Mutating a minibinder against a thioesterase

The target was a thioesterase: MGENTKKSIFHPTITEELYDDNNHLGIESIVFLYRLAINYLWEKLGFPLKLLQEKEGLTRMTLESHIQYLGEVTTGKDIRIESSFARIGNSSYDLSQGIYDGNDALLGTHYQTALFLDNESKKPTPIPRDIREKMEQFLTTNMREKVCAL

The starting minibinder was: MGYKLPYGFYLKSVSVKVEDGEMKLKMEVVDKNGKEYELEASKPKTDDDVFDFIFKPLKNIPPELLKLLQ

This is the structural model for those sequences.
């Protein structure tokens, strides 16, 4: 197991209201699914937003999001959303997501930069060590960070 | 490639960020001939997460705006 860098794999249940009139997931529904997959990851780590606020006095805030639409999701198509951290900084982090169909075709990507803040002051705060250690289990781009620095 | 929009356009990408006190959204759109366009929107920064800023423009891409790109 060692330093196994994992991806969070989320299999959403697609309800009828998420489809548009053309039997495809709506453009905004794709964004909503990325959000659900992010929430799923943080629940797996033990730090859903409510718990983070109540027990740590912290919150998270997205600073940037970049979404690519590479293919449509049609009715009845099985999809999964894979999520991982691409970078873990002192107070900030990058999260990377991909939507895949049942044939492993990449339908879209999402990359975001977010920040840990003190919930009262809204100032950036260092990521607590116990949270950082859990995030590191899902950091898939340690080699990528080294490559990007070159 | 991309996500189909009215009038033969495709949505290629969306980005949103906080910059210089503003929440800025950019969308890359491609027409049926492969010509690329960039659509932009912004508003003053609020305490809201920028991820929420994506939803409104995506729900309401006006057909008239797409016609103007033609």
């Amino acid at each position: 197991m060692g330093e196994n860098t994992k991806k969070s794999i989320f299999h959403p249940t697609i309800t009828e209201e998420l489809y548009d009139d053309n039997n495809h997931l709506g453009i905004e529904s794709i964004v909503f699914l990325y959000r659900l997959a992010i929430n799923y990851l943080w629940e797996k780590l033990g730090f859903p937003l409510k718990l983070l606020q109540e027990k740590e006095g912290l919150t998270r805030m997205t600073l940037e999001s970049h979404i690519q639409y590479l293919g449509e999701v049609t009715t009845g198509k099985d999809i999964r959303i894979e999520s991982s951290f691409a970078r873990i900084g002192n107070s900030s982090y990058d999260l990377s997501q991909g939507i895949y169909d049942g044939n492993d075709a990449l339908l879209g990507t999402h990359y975001q930069t977010a920040l840990f803040l003190d919930n009262e002051s809204k100032k950036p705060t260092p990521i607590p060590r116990d949270i950082r250690e859990k995030m590191e289990q899902f950091l898939t781009t340690n080699m990528r960070e080294k490559v990007c620095a070159l | 490639m991309g996500y189909k929009l009215p009038y033969g356009f495709y949505l290629k990408s969306v980005s949103v960020k906080v910059e210089d006190g503003e929440m800025k959204l950019k969308m890359e759109v491609v027409d049926k001939n492969g010509k690329e366009y960039e659509l932009e929107a912004s508003k003053p920064k609020t305490d809201d997460d920028v991820f929420d800023f994506i939803f409104k423009p995506l729900k309401n891409i006006p057909p008239e705006l797409l016609k103007l790109l033609q």

All structures and binding effects described here were computed, and only experiments could confirm them.

1. The binder mutations Y3F, D49N and K59L were together expected to reduce affinity. In the binder's first strand, F3 still lay against target L25, I27, I30 and Y69 but, lacking a hydroxyl, lost the hydrogen bond to the L25 backbone. Loop residue N49 let go of target T62, while helix residue L59 stayed against target E28. The lost hydrogen bonds may have mattered, and the starting design remained the current lead.

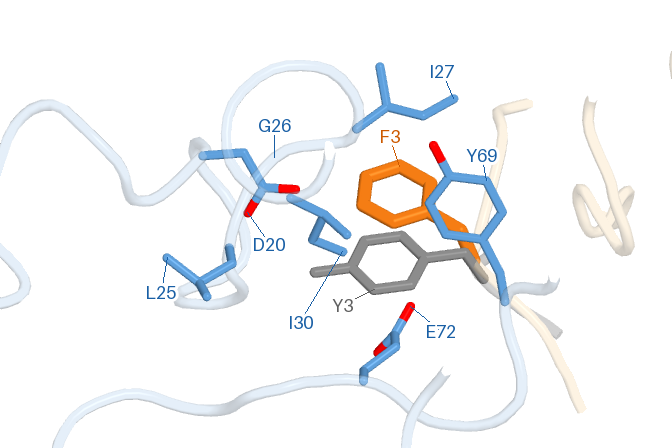
Y3F near target L25, I27, I30 and Y69, with the old side chain gray, the new one orange and target residues blue. Here and below, any dashes link polar atoms that lie close in one sampled model; a bond that most other predictions lack is treated as absent in the text.

2. With G2K, V16W, D49E and K59R, computed binding went down sharply. Position 2 remained marginal, and W16, in the second strand, kept its backbone bond to target S65. However, E49 lost target T62, R59 lost target E28, and the binder shifted, drawing its V50 away from target T62 and L63. The bulky tryptophan may have forced that shift, though its effect was not isolated.

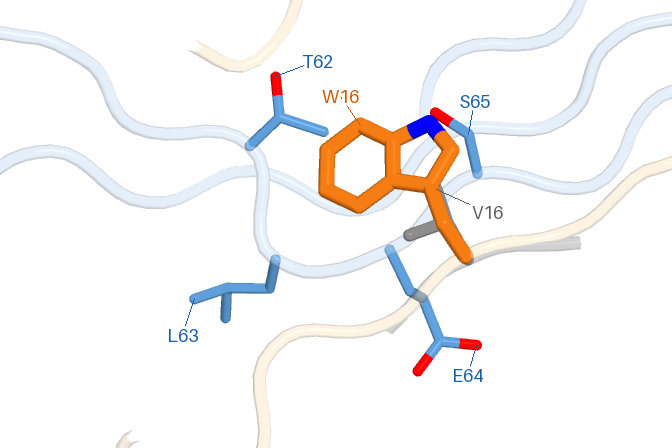
V16W beside target T62, L63, E64 and S65.

3. Y3W alone was predicted to be tolerated, with no clear gain. The larger ring added contacts with target G26 and V73 and hydrogen-bonded to the target backbone at G71 in place of L25. This patch apparently accommodated either aromatic hydrogen-bond donor, and the current lead kept its tyrosine.

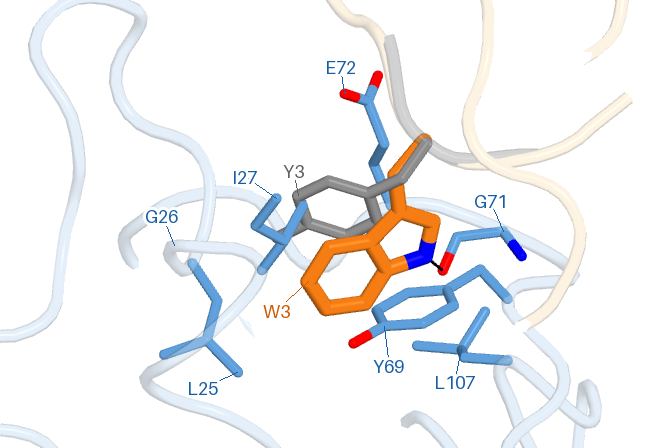
Y3W among target L25, G26, I27, Y69, G71 and E72.

4. Combining V16A, V18I, F51L and F55I was predicted to strengthen binding. A16 and I18 preserved the backbone pairing with target S65 and L63, and I18 also reached target M61. In the binder helix, L51 kept target V31, R35 and H110, I55 kept target V31 and F32, and binder V14 and I54 both gained contact with target I67. Slimmer side chains may have let the strand and helix settle closer. This design became the current lead.

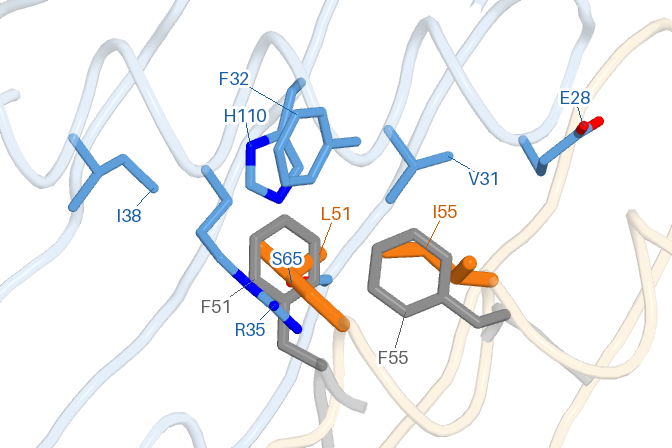
F51L and F55I facing target V31, F32, R35 and H110.

5. M1N, K4E and V50L were expected to help, and all were carried forward. At the start of the binder helix, L50 extended the valine's contact with target T62 to include E64. E4 made a backbone hydrogen bond to target E72 despite their like charges, and N1 stayed off the interface. Binder S15 gained a hydrogen bond to target H66, while binder D49 lost one to T62. The gain could not be assigned to any one mutation.

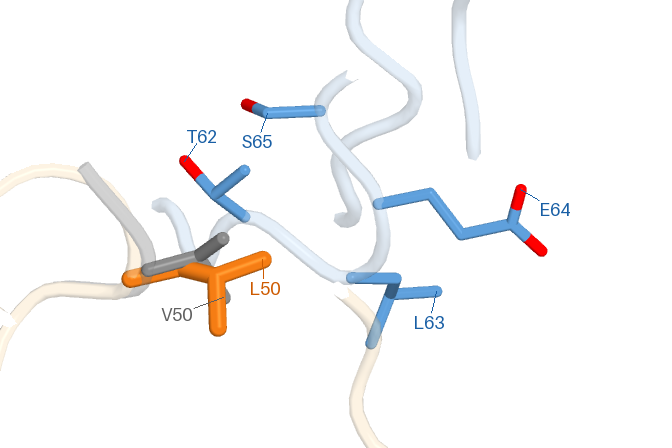
V50L next to target T62, L63, E64 and S65.

6. The design with S13K, A16S and L51M was predicted to weaken binding and was dropped. K13 touched target Q68 as the serine had, and S16 kept the backbone bond to target S65. M51 retained target R35 and H110 but lost V31, suggesting that branched leucine fitted this nonpolar spot better than flexible methionine.

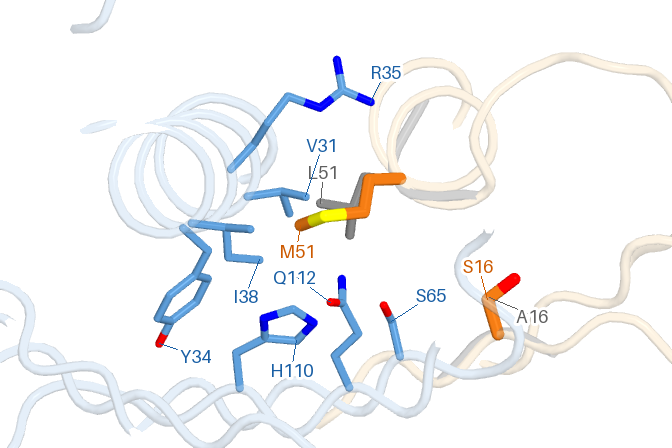
L51M and A16S with target V31, R35, S65 and H110.

7. E4P, V14R and I55M were expected to hurt, so the current lead stood. P4 still touched target E72 but lost the backbone hydrogen bond, consistent with proline having no amide hydrogen. R14 kept its pairing with target I67 while bringing a charged side chain against target I27 and Y69, a plausibly poor match for that largely nonpolar surface. M55 lost target E28, and binder D49 lost a salt bridge to target R35.

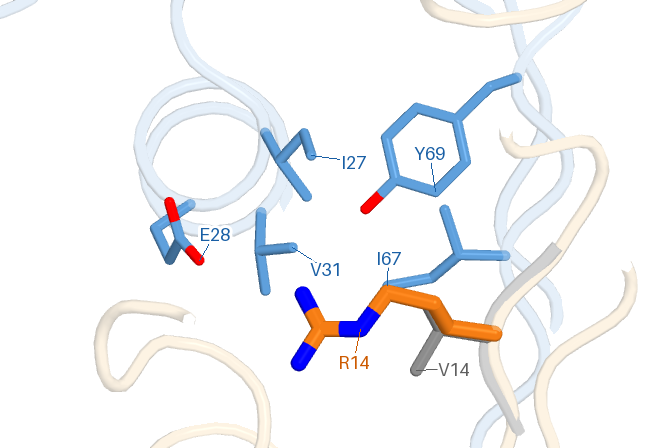
V14R near target I27, V31, I67 and Y69.

8. P57Q by itself was predicted to be advantageous and joined the current lead. Neither residue made lasting contact with the target, so the effect was probably indirect. Proline interrupts a helix's backbone hydrogen bonds, and glutamine may have let the binder helix present its interface residues better. Elsewhere, binder I18 gained contact with target M61 and binder D49 regained a hydrogen bond to target T62, while binder S15 lay less closely against target H66.

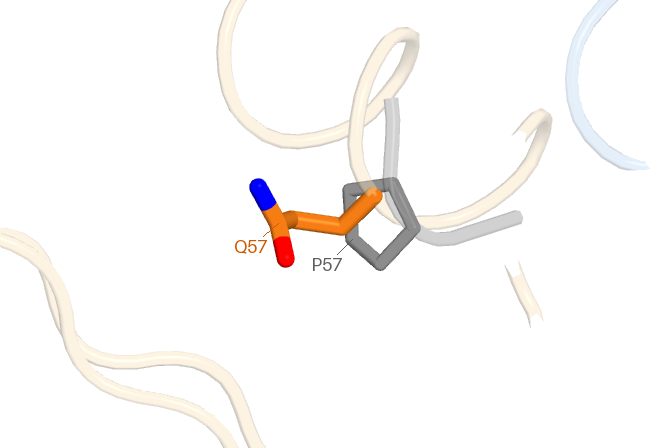
P57Q in the binder, with no target residue near enough to be drawn.

9. Computed binding went down with A16P, which was not kept. P16 retained a backbone hydrogen bond with target S65 and added contact with it, but binder I54 lost target I67, and binder Y3 traded its bond to the target V73 backbone for one to D20. Proline can accept a backbone hydrogen bond but cannot donate one, and its rigid ring may have distorted the paired strand.

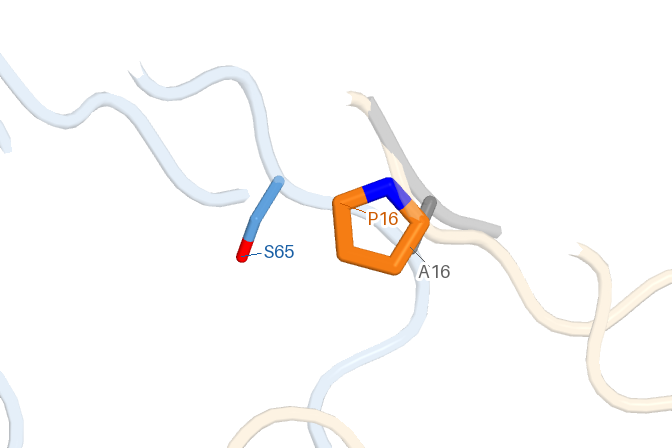
A16P opposite target S65.

10. S15D left predicted affinity about where it was. The aspartate hydrogen-bonded to target H66 as the serine had, and also rested against it. Either small polar side chain seemed an adequate partner for the histidine, and the current lead stayed as it was.

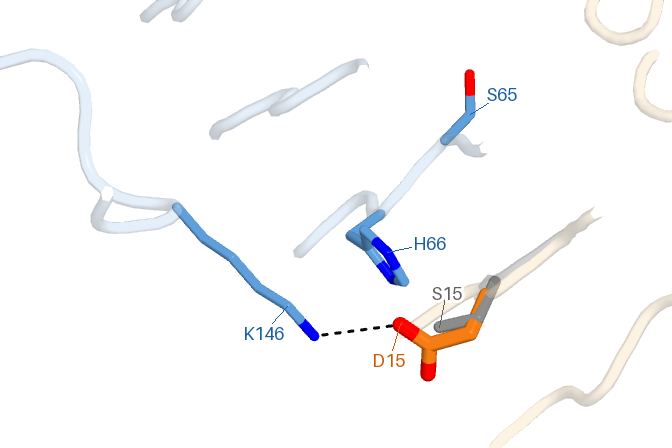
S15D with target S65, H66 and K146.

11. Together, S13I, K17E and L50P were predicted to be severely damaging. The binder could not be placed reliably, so its new contacts were unknown. In the current lead, S13 only grazed the target, K17 lay against target E64, and L50 met target T62 and E64. A glutamate facing E64 could have been repelled, and proline could have spoiled the fit at the start of the helix. None was kept.

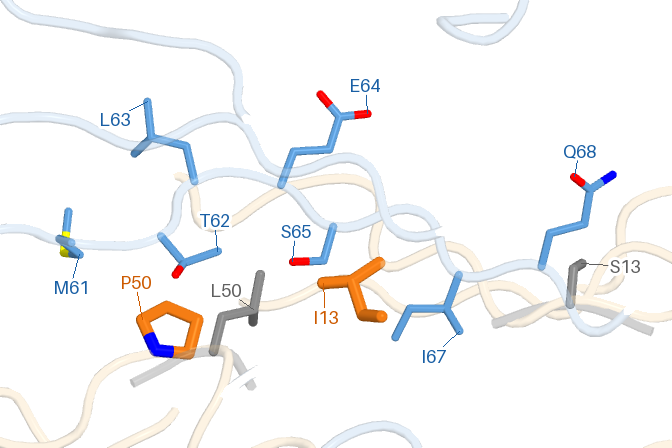
L50P and S13I with target T62, E64, I67 and Q68.

12. L11M, K12R, L51I and I54R were expected to reduce affinity greatly, and the design was discarded. Again no trustworthy bound arrangement emerged. Previously, L11 had touched target I27 and Y69, K12 had paired with the Y69 backbone, and L51 and I54 had both met target V31. The most drastic mutation, and so a reasonable suspect, was I54R, which put a charge where isoleucine had contacted the nonpolar V31 and I67 of the target.

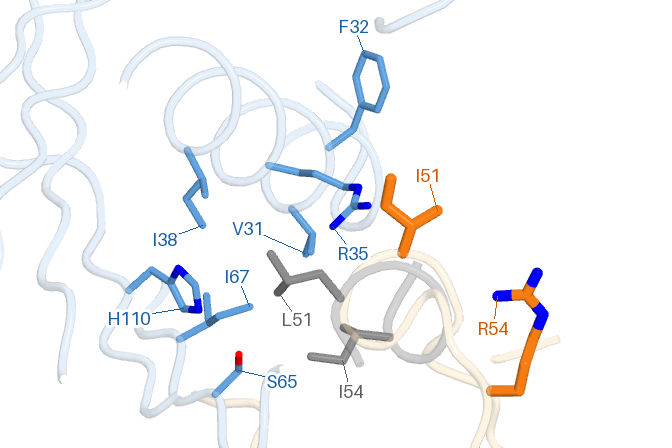
L51I and I54R, laid onto the earlier design's pose, with target V31, R35, I67 and H110.

13. Computed binding fell steeply with S13F, D52N and I54Q, leaving the current lead unchanged. F13 gained contact with target H66 and Q68, but N52 replaced the salt bridge to target R35 with a hydrogen bond. Q54 left target V31 and I67 to bond with the target S65 backbone, and binder I55 lost target F32. Losing both charge pairing and nonpolar contact along the helix probably outweighed anything the new ring offered.

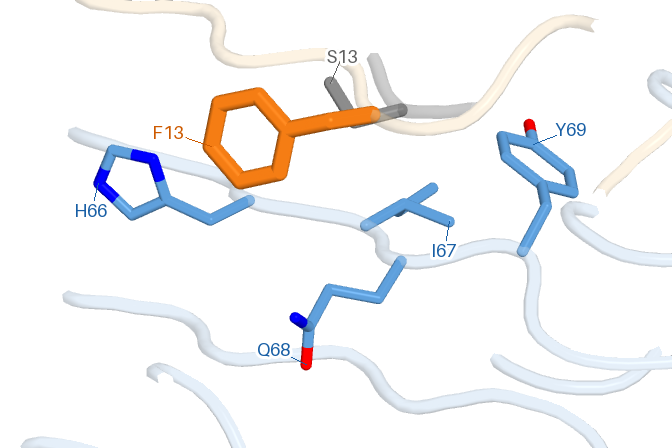
S13F beside target H66, I67, Q68 and Y69.

14. A design carrying E4K, L39K, L50V and I55K was predicted to weaken binding and was set aside. K4 removed the like-charge pairing with target E72, and V50 added a backbone bond to target T62. However, K55 placed a charged side chain against target V31 and F32, as well as E28, and binder I54 lost V31. Position 39, in the fourth strand, lay off the interface, where lysine might have unsettled the binder's own fold.

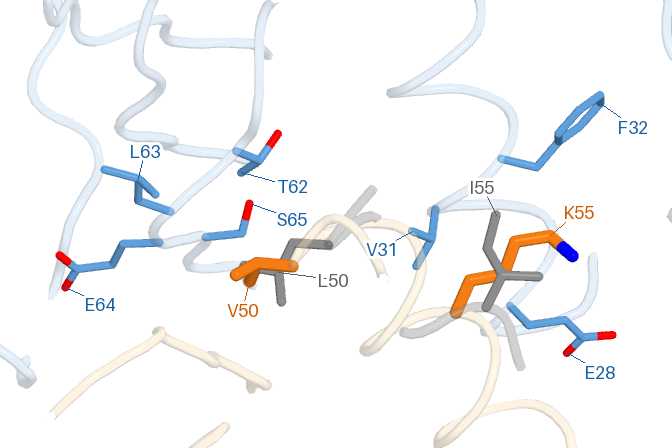
L50V and I55K with target E28, V31, F32, T62 and E64.

15. E4D, L11Y, L51K and I61L were expected to hurt badly, and none was adopted. D4 stayed near the negative charge of target E72 without the backbone bond, Y11 lost target Y69, and L61 gave up a faint contact with target I27. K51 exchanged target H110 for a hydrogen bond to target T62. Binder Y3 also lost its bonds to the target backbone at L25 and V73, so both the first strand and the helix may have been less well seated.

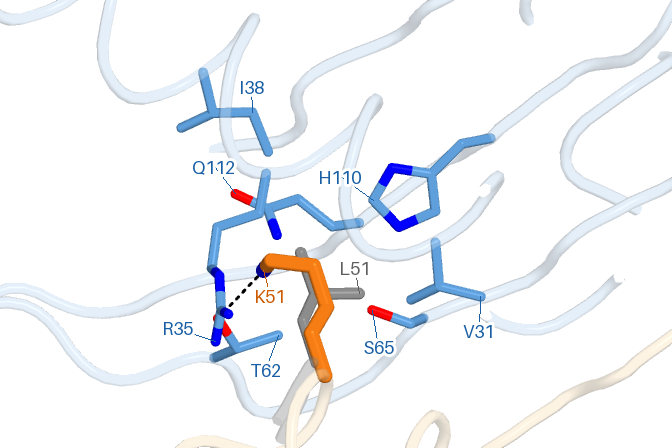
L51K among target V31, R35, T62 and H110.

16. For L11E, K12L, S15R and L51G, the prediction was a large loss of affinity, and the current lead stood. L12 kept the backbone pairing with target Y69, but E11 lost target I27 and Y69, and R15 no longer hydrogen-bonded to target H66. G51, with no side chain, scarcely reached target V31 and R35, and binder Y3 came away from target L25 and I27. Removing two nonpolar anchors was the likeliest explanation.

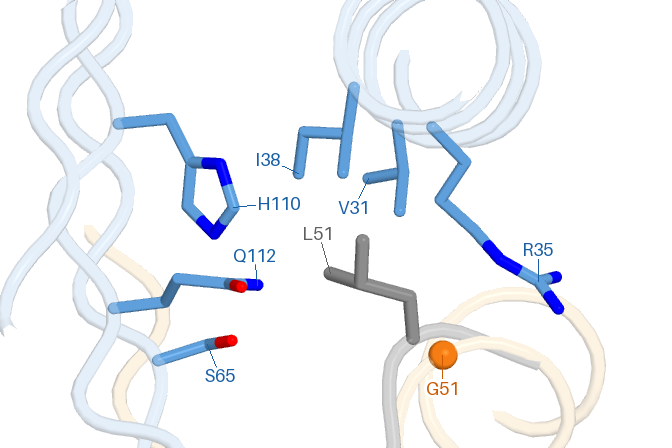
L51G facing target V31, R35, I38 and H110.

17. The binder mutations S15D, E28N, E36P and P63K were expected to enhance affinity, making this design the current lead. D15 bonded to and rested against target H66, just as when it made no clear difference alone. The other three positions had no lasting target contact, yet binder K45 now reached target M61 and binder I61 met target I27. A subtle adjustment of the fold was possible, but the mutated residues' contacts did not explain the gain.

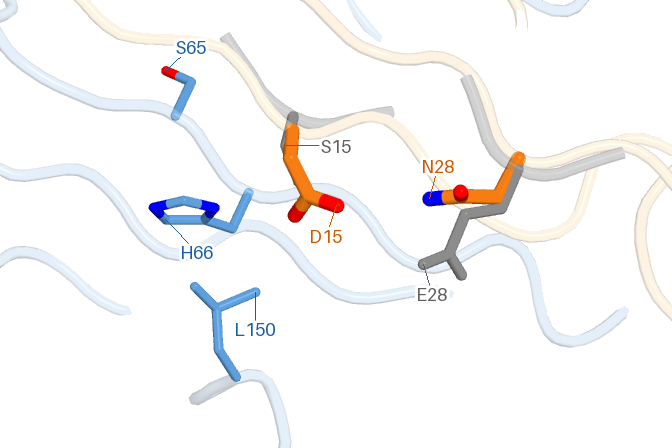
Binder mutations S15D and E28N with target S65, H66 and L150.

18. Y3R, E4K and L58M were predicted to be tolerated without improving binding, and were not carried forward. R3 kept the bond to the target L25 backbone and formed salt bridges with target D20 and E72, while K4 removed a like-charge pairing. M58 added target V31 and Y69 to its contacts. These gains may have been offset as binder D49, I54 and K59 lost their interactions with target T62, I67 and E28, respectively.

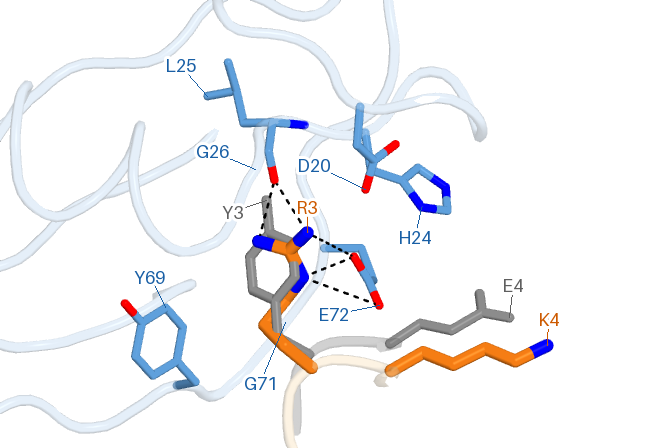
Y3R and E4K near target D20, L25, Y69 and E72.

Design 17 was the best overall, with a confidently modelled interface and far better predicted binding than the start: NGYELPYGFYLKSVDAKIEDGEMKLKMNVVDKNGKPYELEASKPKTDDDLLDFIIKQLKNIPKELLKLLQ

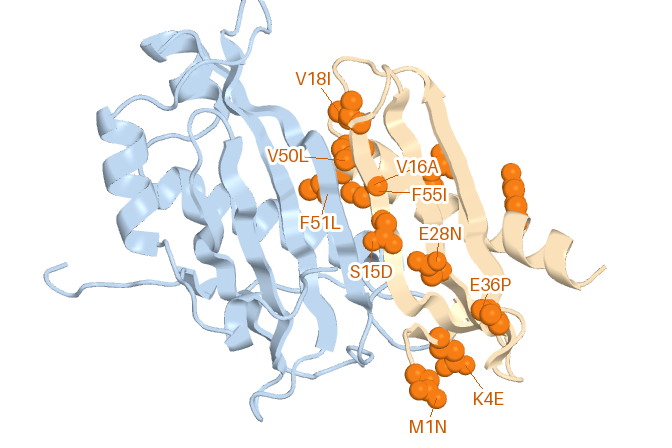
The whole final complex, with the target pale blue, the binder pale orange and side chains that differ from the start as orange spheres.

The predictions favored a binder strand whose positions 12, 14, 16 and 18 paired with the target backbone at Y69, I67, S65 and L63. Alanine suited 16, isoleucine at 18 reached target M61, and serine or aspartate at 15 partnered target H66. Nearby, binder L11 and a large hydrogen-bond donor at 3 covered target I27 and Y69.

Along the binder helix, they favored aliphatic side chains: L50 against target T62 and E64, and L51, I54 and I55 around target V31. Binder D52 supplied a negative charge for target R35, and glutamine was preferred to proline at 57.

They disfavored proline at binder position 16, along with designs that put charged or polar residues at 11, 51, 54 or 55, or glycine at 51. Apart from A16P, those warnings came from combined mutations, so each was less certain than the broader preference for an undistorted strand pairing beside well-covered nonpolar patches.